Client: On the helices of this Rhodospirillales aldolase, one phenylalanine stands out: a bare aromatic ring among charged neighbours. The sequence, which may be only one domain of the enzyme, is: MTVFDDREKAFEAKFHLDQEMEFKVRVRRDKLLGLWAADKMGISGDAARTYALSVVDVEFNGSDHDCGHKVLRDFGANGIAIGEDEIRHRMAVLMEIAREQIYEEMSTGSHGARPT
The binder is a nanobody, numbered straight along its chain, and it begins as: EVQLVESGGGLVQPGGSLRLSCVGSGRTLSLYAVGWYRQAPGQEPEFLARILPNGGTTYADSVKGRFTISRDLAKSTVYLQMDYLKPEDTAVYYCNAFDVRTEPEAWGQGTQVTVSS

Predicted starting complex, target first:
């Protein structure tokens, strides 16, 4: 077991005890996935942000809870040769990035300010 | 943007019921994930329940079966029905609105619930 492995497990244990953090992490992961997918399709600027919001919308405003399927369909329609396995791998990587971002934001008070 | 006001708190005996209301203004709540949280003195805030824009609901294990979240979009209101209240449910209860698209949060001022025999 390495020092890096110990640090990663401690972060995961802390976040797994907070179901609200996991909700925000999932929302952030979907936005990051959308931005990554937009980049692969050559979409930039405000259009990339709009696309990312459509990826989030599939999961939270519709009945389909798998935004990866949306990205796969859009890649196919845009001639991007990136398949489901690569998309799923990227989603897993982005999940950890999102968890780190949300944790850092909660630690600095940007999300954690509550009325008292 | 959205502003939230909780109401419906008060003093209740163990085993009793209360219904909390969270009224949103400035923007309609239909685009928000709306959640209820509570905080007792000296403790960390605890998530209780959430209702998503698509109507899906989630509950913390500690209150599942006793608490029910619902909404009336025409009144821009989200409710928390609390049944079989126990002394350990004593806390300040807050509602929260989270825009899943842009990620800003709004919090209400809180409403006190006291369960005491």
């Amino acid at each position: 077991m390495t020092v890096f492995d110990d640090r990663e497990k401690a972060f995961e244990a802390k976040f797994h005890l907070d179901q609200e953090m996991e909700f925000k992490v999932r929302v952030r992961r979907d936005k990051l996935l959308g931005l990554w997918a937009a980049d692969k399709m050559g979409i930039s600027g405000d259009a990339a942000r709009t696309y990312a919001l459509s990826v989030v919308d599939v999961e939270f405003n519709g009945s389909d809870h798998d935004c990866g399927h949306k990205v796969l369909r859009d890649f196919g329609a845009n001639g991007i040769a990136i398949g489901e396995d690569e998309i799923r791998h990227r989603m897993a990587v982005l999940m950890e990035i999102a968890r780190e971002q949300i944790y850092e934001e909660m630690s600095t008070g940007s999300h954690g300010a509550r009325p008292t | 943007e959205v502003q939230l006001v909780e109401s419906g708190g008060g003093l209740v005996q163990p085993g009793g019921s209360l219904r909390l209301s969270c009224v949103g203004s400035g923007r309609t709540l239909s685009l928000y994930a709306v959640g209820w949280y509570r905080q007792a003195p000296g403790q960390e805030p605890e998530f209780l329940a959430r209702i998503l824009p698509n109507g899906g609901t989630t509950y913390a294990d500690s209150v599942k079966g006793r608490f029910t979240i619902s909404r009336d979009l025409a009144k821009s209101t989200v409710y928390l029905q609390m049944d079989y209240l126990k002394p350990e449910d004593t806390a300040v209860y807050y509602c929260n609105a989270f825009d899943v698209r842009t990620e800003p949060e709004a919090w209400g001022q809180g409403t006190q619930v006291t369960v005491s025999s």
How does it meet that ring?

Consultant: The ring is the target's F23, and the binder's A33, R50, L52, F98 and V100 all rest against it. Around it sit the target's E20, K24, R28 and K31, which invite charge pairing: the binder's E103 pairs with R28 and K31, and its E105 with K24. Every structure and every gain or loss in binding discussed here is computed, not measured, and whether any design really binds is unknown.

Client: The first design carries three replacements, Y32D in CDR1 and R101L and T102S in CDR3. How does it fare?

Consultant: It underperforms the starting design in silico by a wide margin, so the start remains the working design. R101 gives a backbone H-bond to the target's K31 and lies against L53 and D57, while Y32 has no steady contact and T102 only grazes K31. With the replacements, the model finds no trustworthy placement. Losing the charge at 101 beside D57 may contribute, but the three changes can't be separated.

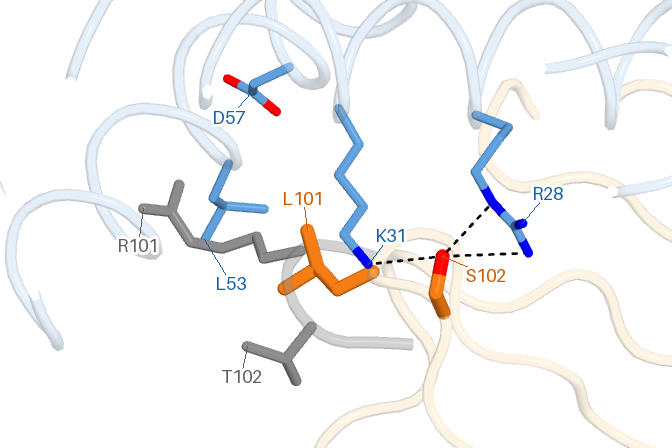
Close-up of R101L and T102S, with old side chains gray, new ones orange and the target's R28, K31, L53 and D57 blue. Only one of the repeated predictions is pictured each time, with dashes for its possible hydrogen bonds; the description keeps to bonds found in a majority of the models.

Client: Next is a design that trims CDR2 with R50G and P53G and changes F98L in CDR3. What do the predictions say?

Consultant: This one is also expected to hurt badly, and the working design stands. R50 and F98 both lie against F23, F98 also reaches K24 and V27, and P53 touches N61. The variant has no dependable modelled pose. Two glycines remove side-chain contact surface, which is a plausible reason, though F98L may matter as much.

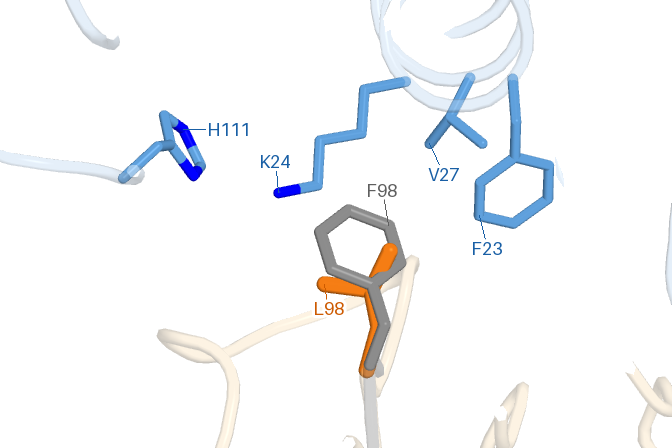
Close-up of F98L, the variant laid onto the earlier design's pose, with the target's F23, K24, V27 and H111.

Client: What if F98L comes instead with V100E and T102P, all in CDR3?

Consultant: Binding is again predicted to be far weaker, and nothing is carried forward. V100 sits in a greasy patch formed by the target's F23, V27, V56 and F60. A charged glutamate probably suits that patch poorly. The model can't place this variant reliably, so the shares of F98L and T102P stay unknown.

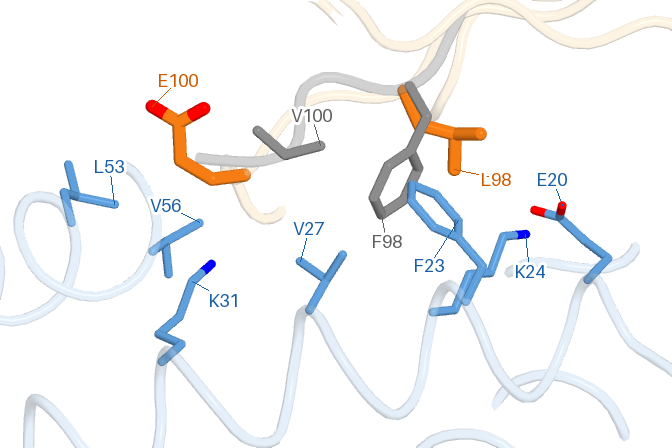
Close-up of V100E and F98L, the variant laid onto the earlier design's pose, with the target's E20, F23, K24, V27, K31, L53 and V56.

Client: Now L31N in CDR1, L52F in CDR2 and P104E in CDR3, again on the starting design. Better or worse?

Consultant: Much better: it outperforms the start in silico by a wide margin and becomes the working design. F52 keeps L52's two neighbours, F23 and F60, and N31 comes just within reach of N61. E104, like P104, has no steady contact with the target. An aromatic ring between two phenylalanines is a sensible fit, but these modest contact changes don't explain so large a gain.

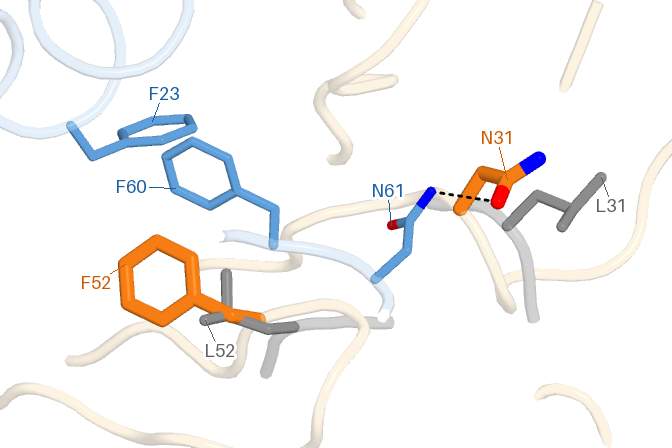
Close-up of L52F and L31N beside the target's F23, F60 and N61.

Client: With N31, F52 and E104 in place, the next design adds P53L, F98V and E103G. Where does that land?

Consultant: Far below the working design, which is unchanged. P53 touches F60 and N61, F98 covers F23, K24 and V27, and E103 forms salt bridges with R28 and K31. None of this survives in a pose worth trusting. Glycine has no charge to offer the two basic residues, a likely part of the problem, but the other two replacements can't be cleared.

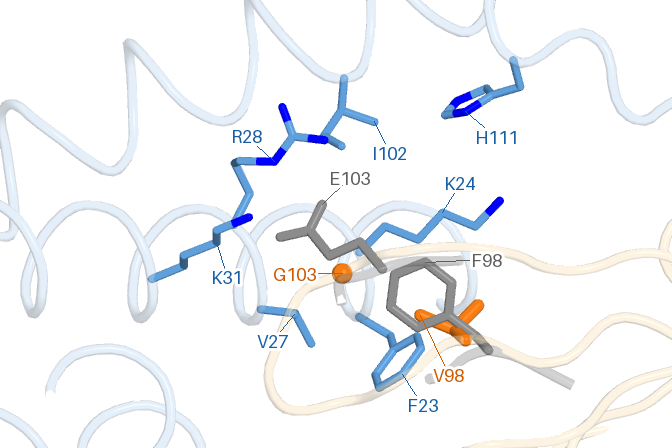
Close-up of E103G and F98V, with the target's F23, K24, V27, R28, K31, I102 and H111.

Client: Then three more polar or charged choices: R50Q and F52T in CDR2, and E105K in CDR3. Does the site accept them?

Consultant: Not according to the model, which expects them to hurt severely and gives no firm placement. The working design stays. Before the change, R50 lies on F23, F52 on F23 and F60, and E105 pairs with K24 despite the target's E20 close by. A lysine at 105 would put like charge near K24, which probably costs something, but the three effects are tangled.

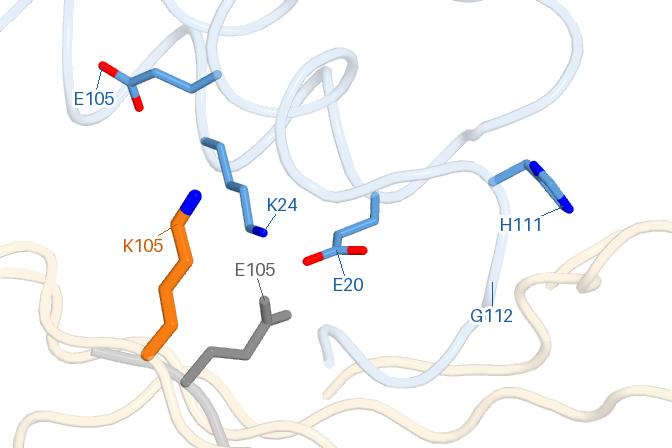
Close-up of E105K, with the target's E20, K24, E105, H111 and G112.

Client: Here is a single replacement: T58W, at the edge of CDR2, where the threonine has no steady contact. What does a large ring do there?

Consultant: It is expected to help, and W58 joins the working design. The tryptophan now lies against the target's Q19. Nearby, the framework's Y37 gains an H-bond to E20, F47 settles on E20, and R50 forms a salt bridge with it. As nothing else changes, the predicted gain belongs to T58W, plausibly because the larger side chain fills space the threonine leaves empty.

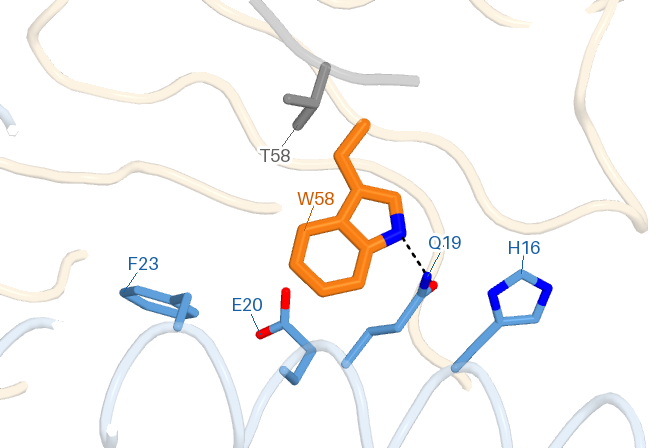
Close-up of T58W, with the target's H16, Q19, E20 and F23.

Client: Does that position need the ring? The next design tries W58I, together with V100P and R101D in CDR3.

Consultant: The trio underperforms the working design in silico, so it is dropped. I58 loses Q19, and P100 gives up V27, V56 and F60 for a backbone H-bond to K31. R101 had a salt bridge with the target's D57; D101 pairs with R49 instead, while keeping the backbone H-bond to K31 and the contact with L53. The binder shifts, losing N54's backbone H-bond to F60. Reversing the charge beside D57 is a reasonable suspect, but not an isolated one.

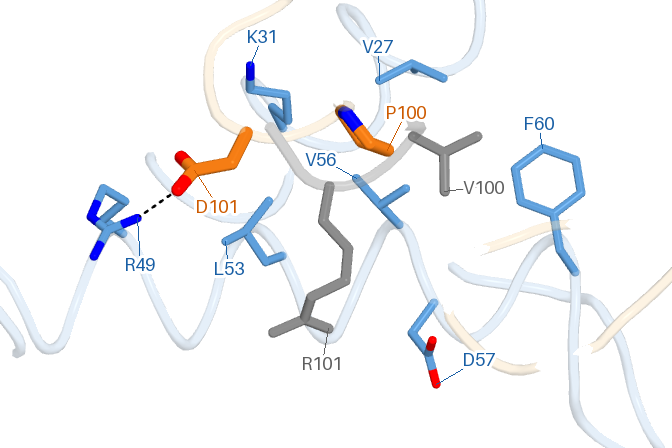
Close-up of V100P and R101D, with the target's V27, K31, R49, L53, V56, D57 and F60.

Client: Another design places an acid at that edge and a ring in CDR3: W58E, D99I and R101W. How is it predicted to bind?

Consultant: Far more weakly than the working design, which is kept. E58 swaps Q19 for a salt bridge with the target's R26, and W101 spreads over K31, L35, R49 and L53, retaining its backbone H-bond to K31. Residue 99 has no steady contact before or after. The new contacts come with a shifted pose in which A33 leaves F23 and R101's salt bridge with D57 is gone. Tryptophan can't replace that charge, though the blame remains shared.

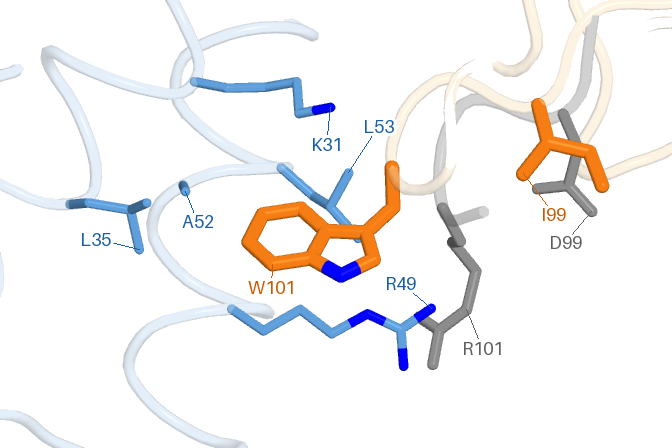
Close-up of R101W and D99I, the old binder laid onto the new pose, with the target's K31, L35, R49, A52 and L53.

Client: P53H stands alone. The proline touches F60 and N61 from CDR2. Could a histidine do more?

Consultant: It makes one more polar contact, yet it underperforms in silico by a wide margin. H53 gains an H-bond to D57 and keeps F60, but loses N61. The pose moves as well: F47 leaves E20, V100 leaves V27, and N54's backbone H-bond to F60 disappears. The likeliest reading is that the bulkier, polar side chain disturbs its neighbours more than one H-bond repays. P53 stays.

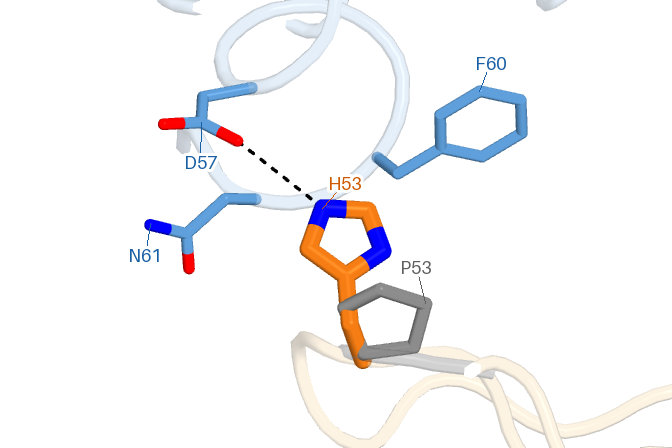
Close-up of P53H beside the target's D57, F60 and N61.

Client: Next come N31T in CDR1 and F98L and E103A in CDR3. N31 now has an H-bond to N61, so all three start with real contacts. What follows?

Consultant: A steep predicted loss, with no reliable pose, so the working design holds. E103 touches V27 and bridges to R28 and K31, and alanine can't carry that charge. F98L also trades an aromatic ring for a smaller aliphatic group over F23, K24 and V27. Either could matter, and the design doesn't tell them apart.

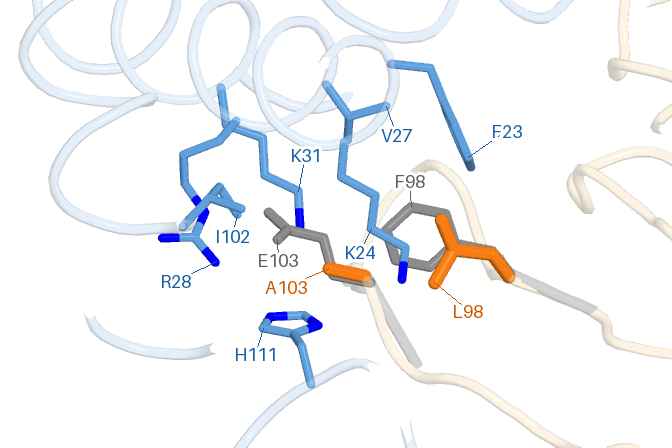
Close-up of E103A and F98L, the variant laid onto the earlier design's pose, with the target's F23, K24, V27, R28, K31, I102 and H111.

Client: E103F tests that position by itself. Can a ring hold the place of the acid?

Consultant: It can hold the place but not, it seems, the binding: the replacement is expected to hurt badly. F103 still touches V27, R28 and K31, and framework residues P45 and Y94 even pick up A113 and R114. What goes missing is both salt bridges, along with N54's backbone H-bond to F60. The inference is that the negative charge matters here more than bulk. E103 remains.

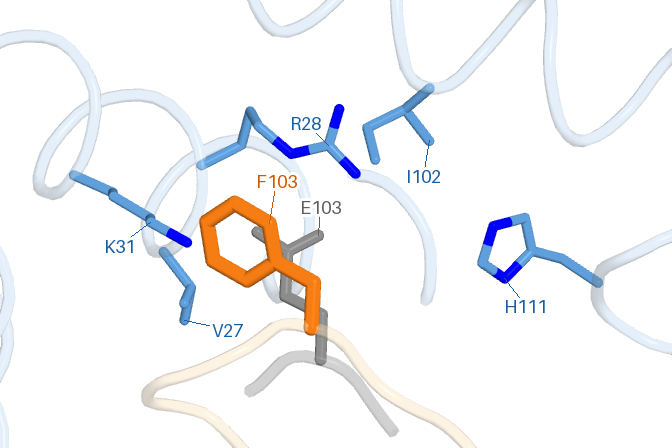
Close-up of E103F, with the target's V27, R28, K31, I102 and H111.

Client: R50K keeps the charge in CDR2 and changes little else. Is arginine special there?

Consultant: The predictions lean that way, since lysine underperforms the working design, though not drastically. K50 keeps the salt bridge with the target's E20 but gives up the contact with F23. The pose also shifts, and F47 and W107 lose their touch on E20 and A113. Arginine's broader, flatter end group probably covers the ring better while serving the acid, so R50 is retained.

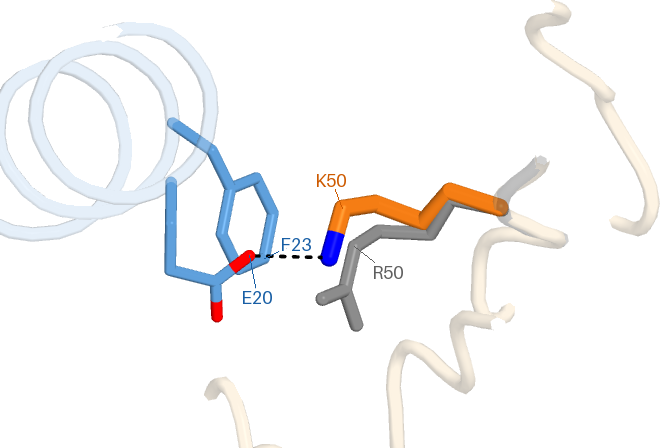
Close-up of R50K, the old binder laid onto the new pose, with the target's E20 and F23.

Client: And T102R, alone in CDR3, with K31 as its only neighbour?

Consultant: It performs on a par with the working design in silico, so T102 stays. Arginine grazes K31 just as threonine does, and P45 gains a contact with R114. With so little contact at 102, the side chain there probably has little say, even when it brings like charge near a lysine.

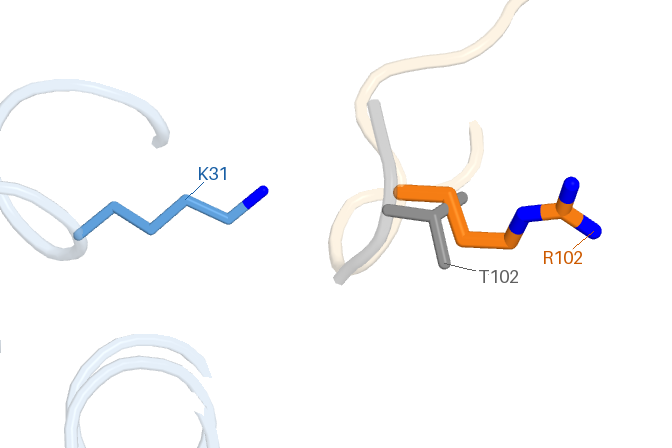
Close-up of T102R beside the target's K31.

Client: Three conservative replacements follow: N54S in CDR2, and V100I and T102S in CDR3. Are they harmless?

Consultant: Surprisingly not; together they are predicted to bind far worse, and none is adopted. I100 keeps V100's neighbours, V27, V56 and F60, and S102 still skims K31. S54 preserves the backbone H-bond to F60 but loses its side-chain contact there, and W58 drifts off Q19. The smaller serine may be part of it, but the contacts don't account for so large a drop.

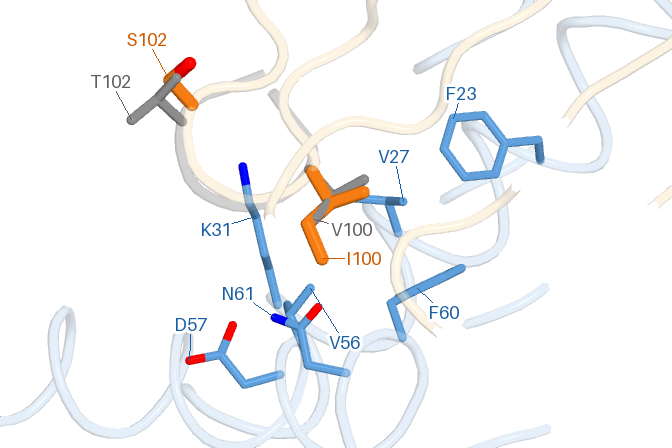
Close-up of V100I and T102S, with the target's F23, V27, K31, V56, D57, F60 and N61.

Client: A bolder set is R50P, V100Y and E105K. What becomes of the charges on E20 and K24?

Consultant: Their partners vanish, and the design is expected to fare far worse than the working one. R50 pairs with E20 and E105 with K24; proline has no charge, and lysine has the wrong one for K24. That loss is a fair explanation, but Y100 also enters the greasy patch, and no credible pose remains to show its effect. The working design is unchanged.

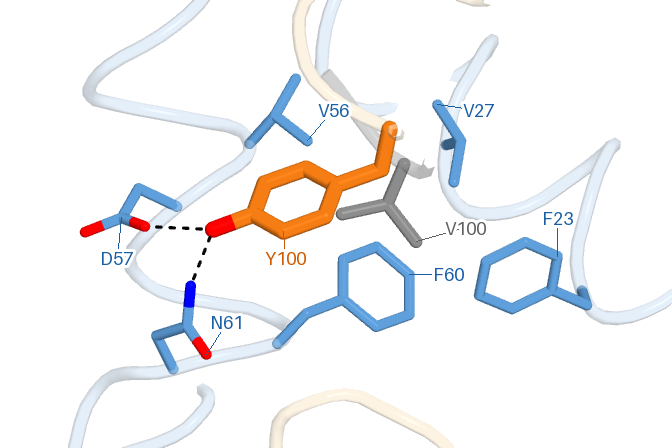
Close-up of V100Y, with the target's F23, V27, V56, D57, F60 and N61.

Client: Now F52Y, with R101Q and E103Q swapping charged side chains for neutral amides. Is polarity enough?

Consultant: Apparently not, as this design underperforms by a wide margin. Q103 finds H-bonds to R28 and to the backbone of V27, but the salt bridges to R28 and K31 are gone. Q101 keeps L53 while losing D57 and the backbone H-bond to K31. Y52 still lies on F23. The pose shifts, and V100 leaves V27 and V56. Loss of charge is the likely theme, without proof of which position dominates.

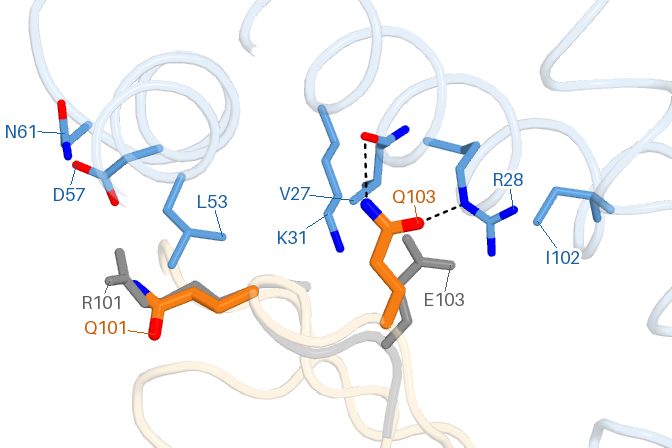
Close-up of E103Q and R101Q, with the target's V27, R28, K31, L53, D57, N61 and I102.

Client: The next design has Y32L in CDR1, W58Y in CDR2 and F98Y in CDR3. Do two tyrosines suit this surface?

Consultant: Yes, by the model's account: it outperforms the working design and replaces it. Y58 keeps Q19 and adds contact with E20, including H-bonds to both its side chain and its backbone. Y98 holds the same F23, K24 and V27 as the phenylalanine did, and residue 32 has no steady contact either way. The added polar contacts at 58 are the clearest candidate for the gain, though the three arrive together.

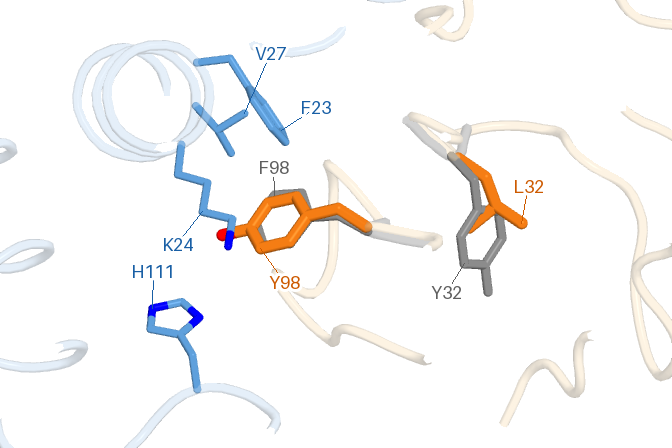
Close-up of F98Y and Y32L, with the target's F23, K24, V27 and H111.

Client: What if both of those tyrosines become asparagine, Y58N and Y98N, alongside Y59S?

Consultant: That is expected to hurt severely, and the working design survives. N58 makes no steady contact, so Q19 and E20 are abandoned there, and R50 loses its salt bridge with E20. N98 keeps F23 but not K24 or V27. Residue 59 is idle before and after. Asparagine is polar but lacks the ring, which probably leaves too little surface in contact, although 58 and 98 can't be weighed separately.

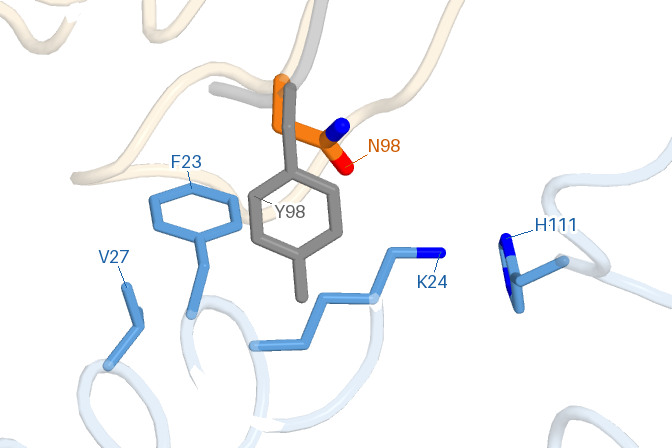
Close-up of Y98N, with the target's F23, K24, V27 and H111.

Client: Which design comes out on top?

Consultant: The one with Y32L, W58Y and F98Y, built on L31N, L52F and P104E. It outperforms the starting design in silico by a wide margin, with a confidently modelled interface.
Its sequence is: EVQLVESGGGLVQPGGSLRLSCVGSGRTLSNLAVGWYRQAPGQEPEFLARIFPNGGTYYADSVKGRFTISRDLAKSTVYLQMDYLKPEDTAVYYCNAYDVRTEEEAWGQGTQVTVSS

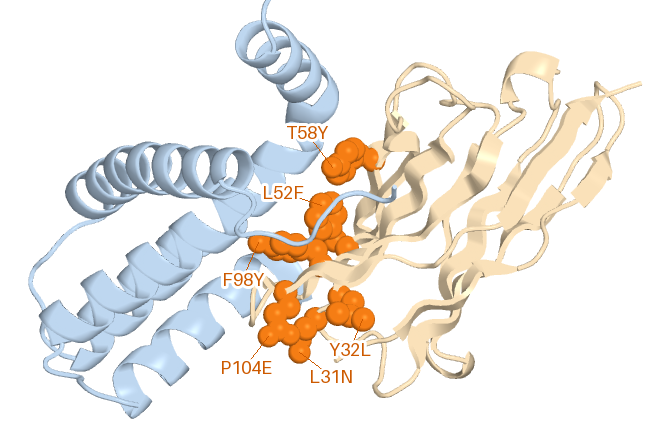
The whole complex, target pale blue and binder pale orange, with the side chains that differ from the start as orange spheres.

Client: So what does this aldolase want from a binder?

Consultant: The predictions favor aromatic cover over F23, with charges matched around it. At 98, phenylalanine and tyrosine both serve; leucine, valine and asparagine appear only in losing combinations. At 52, phenylalanine sits well between F23 and F60. At 58, tryptophan alone improves on threonine, and tyrosine adds H-bonds to E20, while isoleucine, glutamate and asparagine all lose Q19 in designs that fare worse.

The charges look just as important. E103 should stay acidic for R28 and K31: phenylalanine fails there by itself, and glycine, alanine and glutamine fail in company. R50 serves both E20 and F23 better than lysine does. E105 facing K24 and R101 facing D57 are best kept, though their replacements were never tested alone.

V100 suits the greasy patch of V27, V56 and F60, and every alternative, even isoleucine, sits in a losing group. P53 is best left alone, since histidine hurts by itself. N54 is worth keeping for F60, with less certainty. Position 102 seems free to vary. What to avoid, then, is neutral or reversed charge opposite the target's charged residues, small side chains where rings cover F23, and any new contact bought by shifting the whole pose.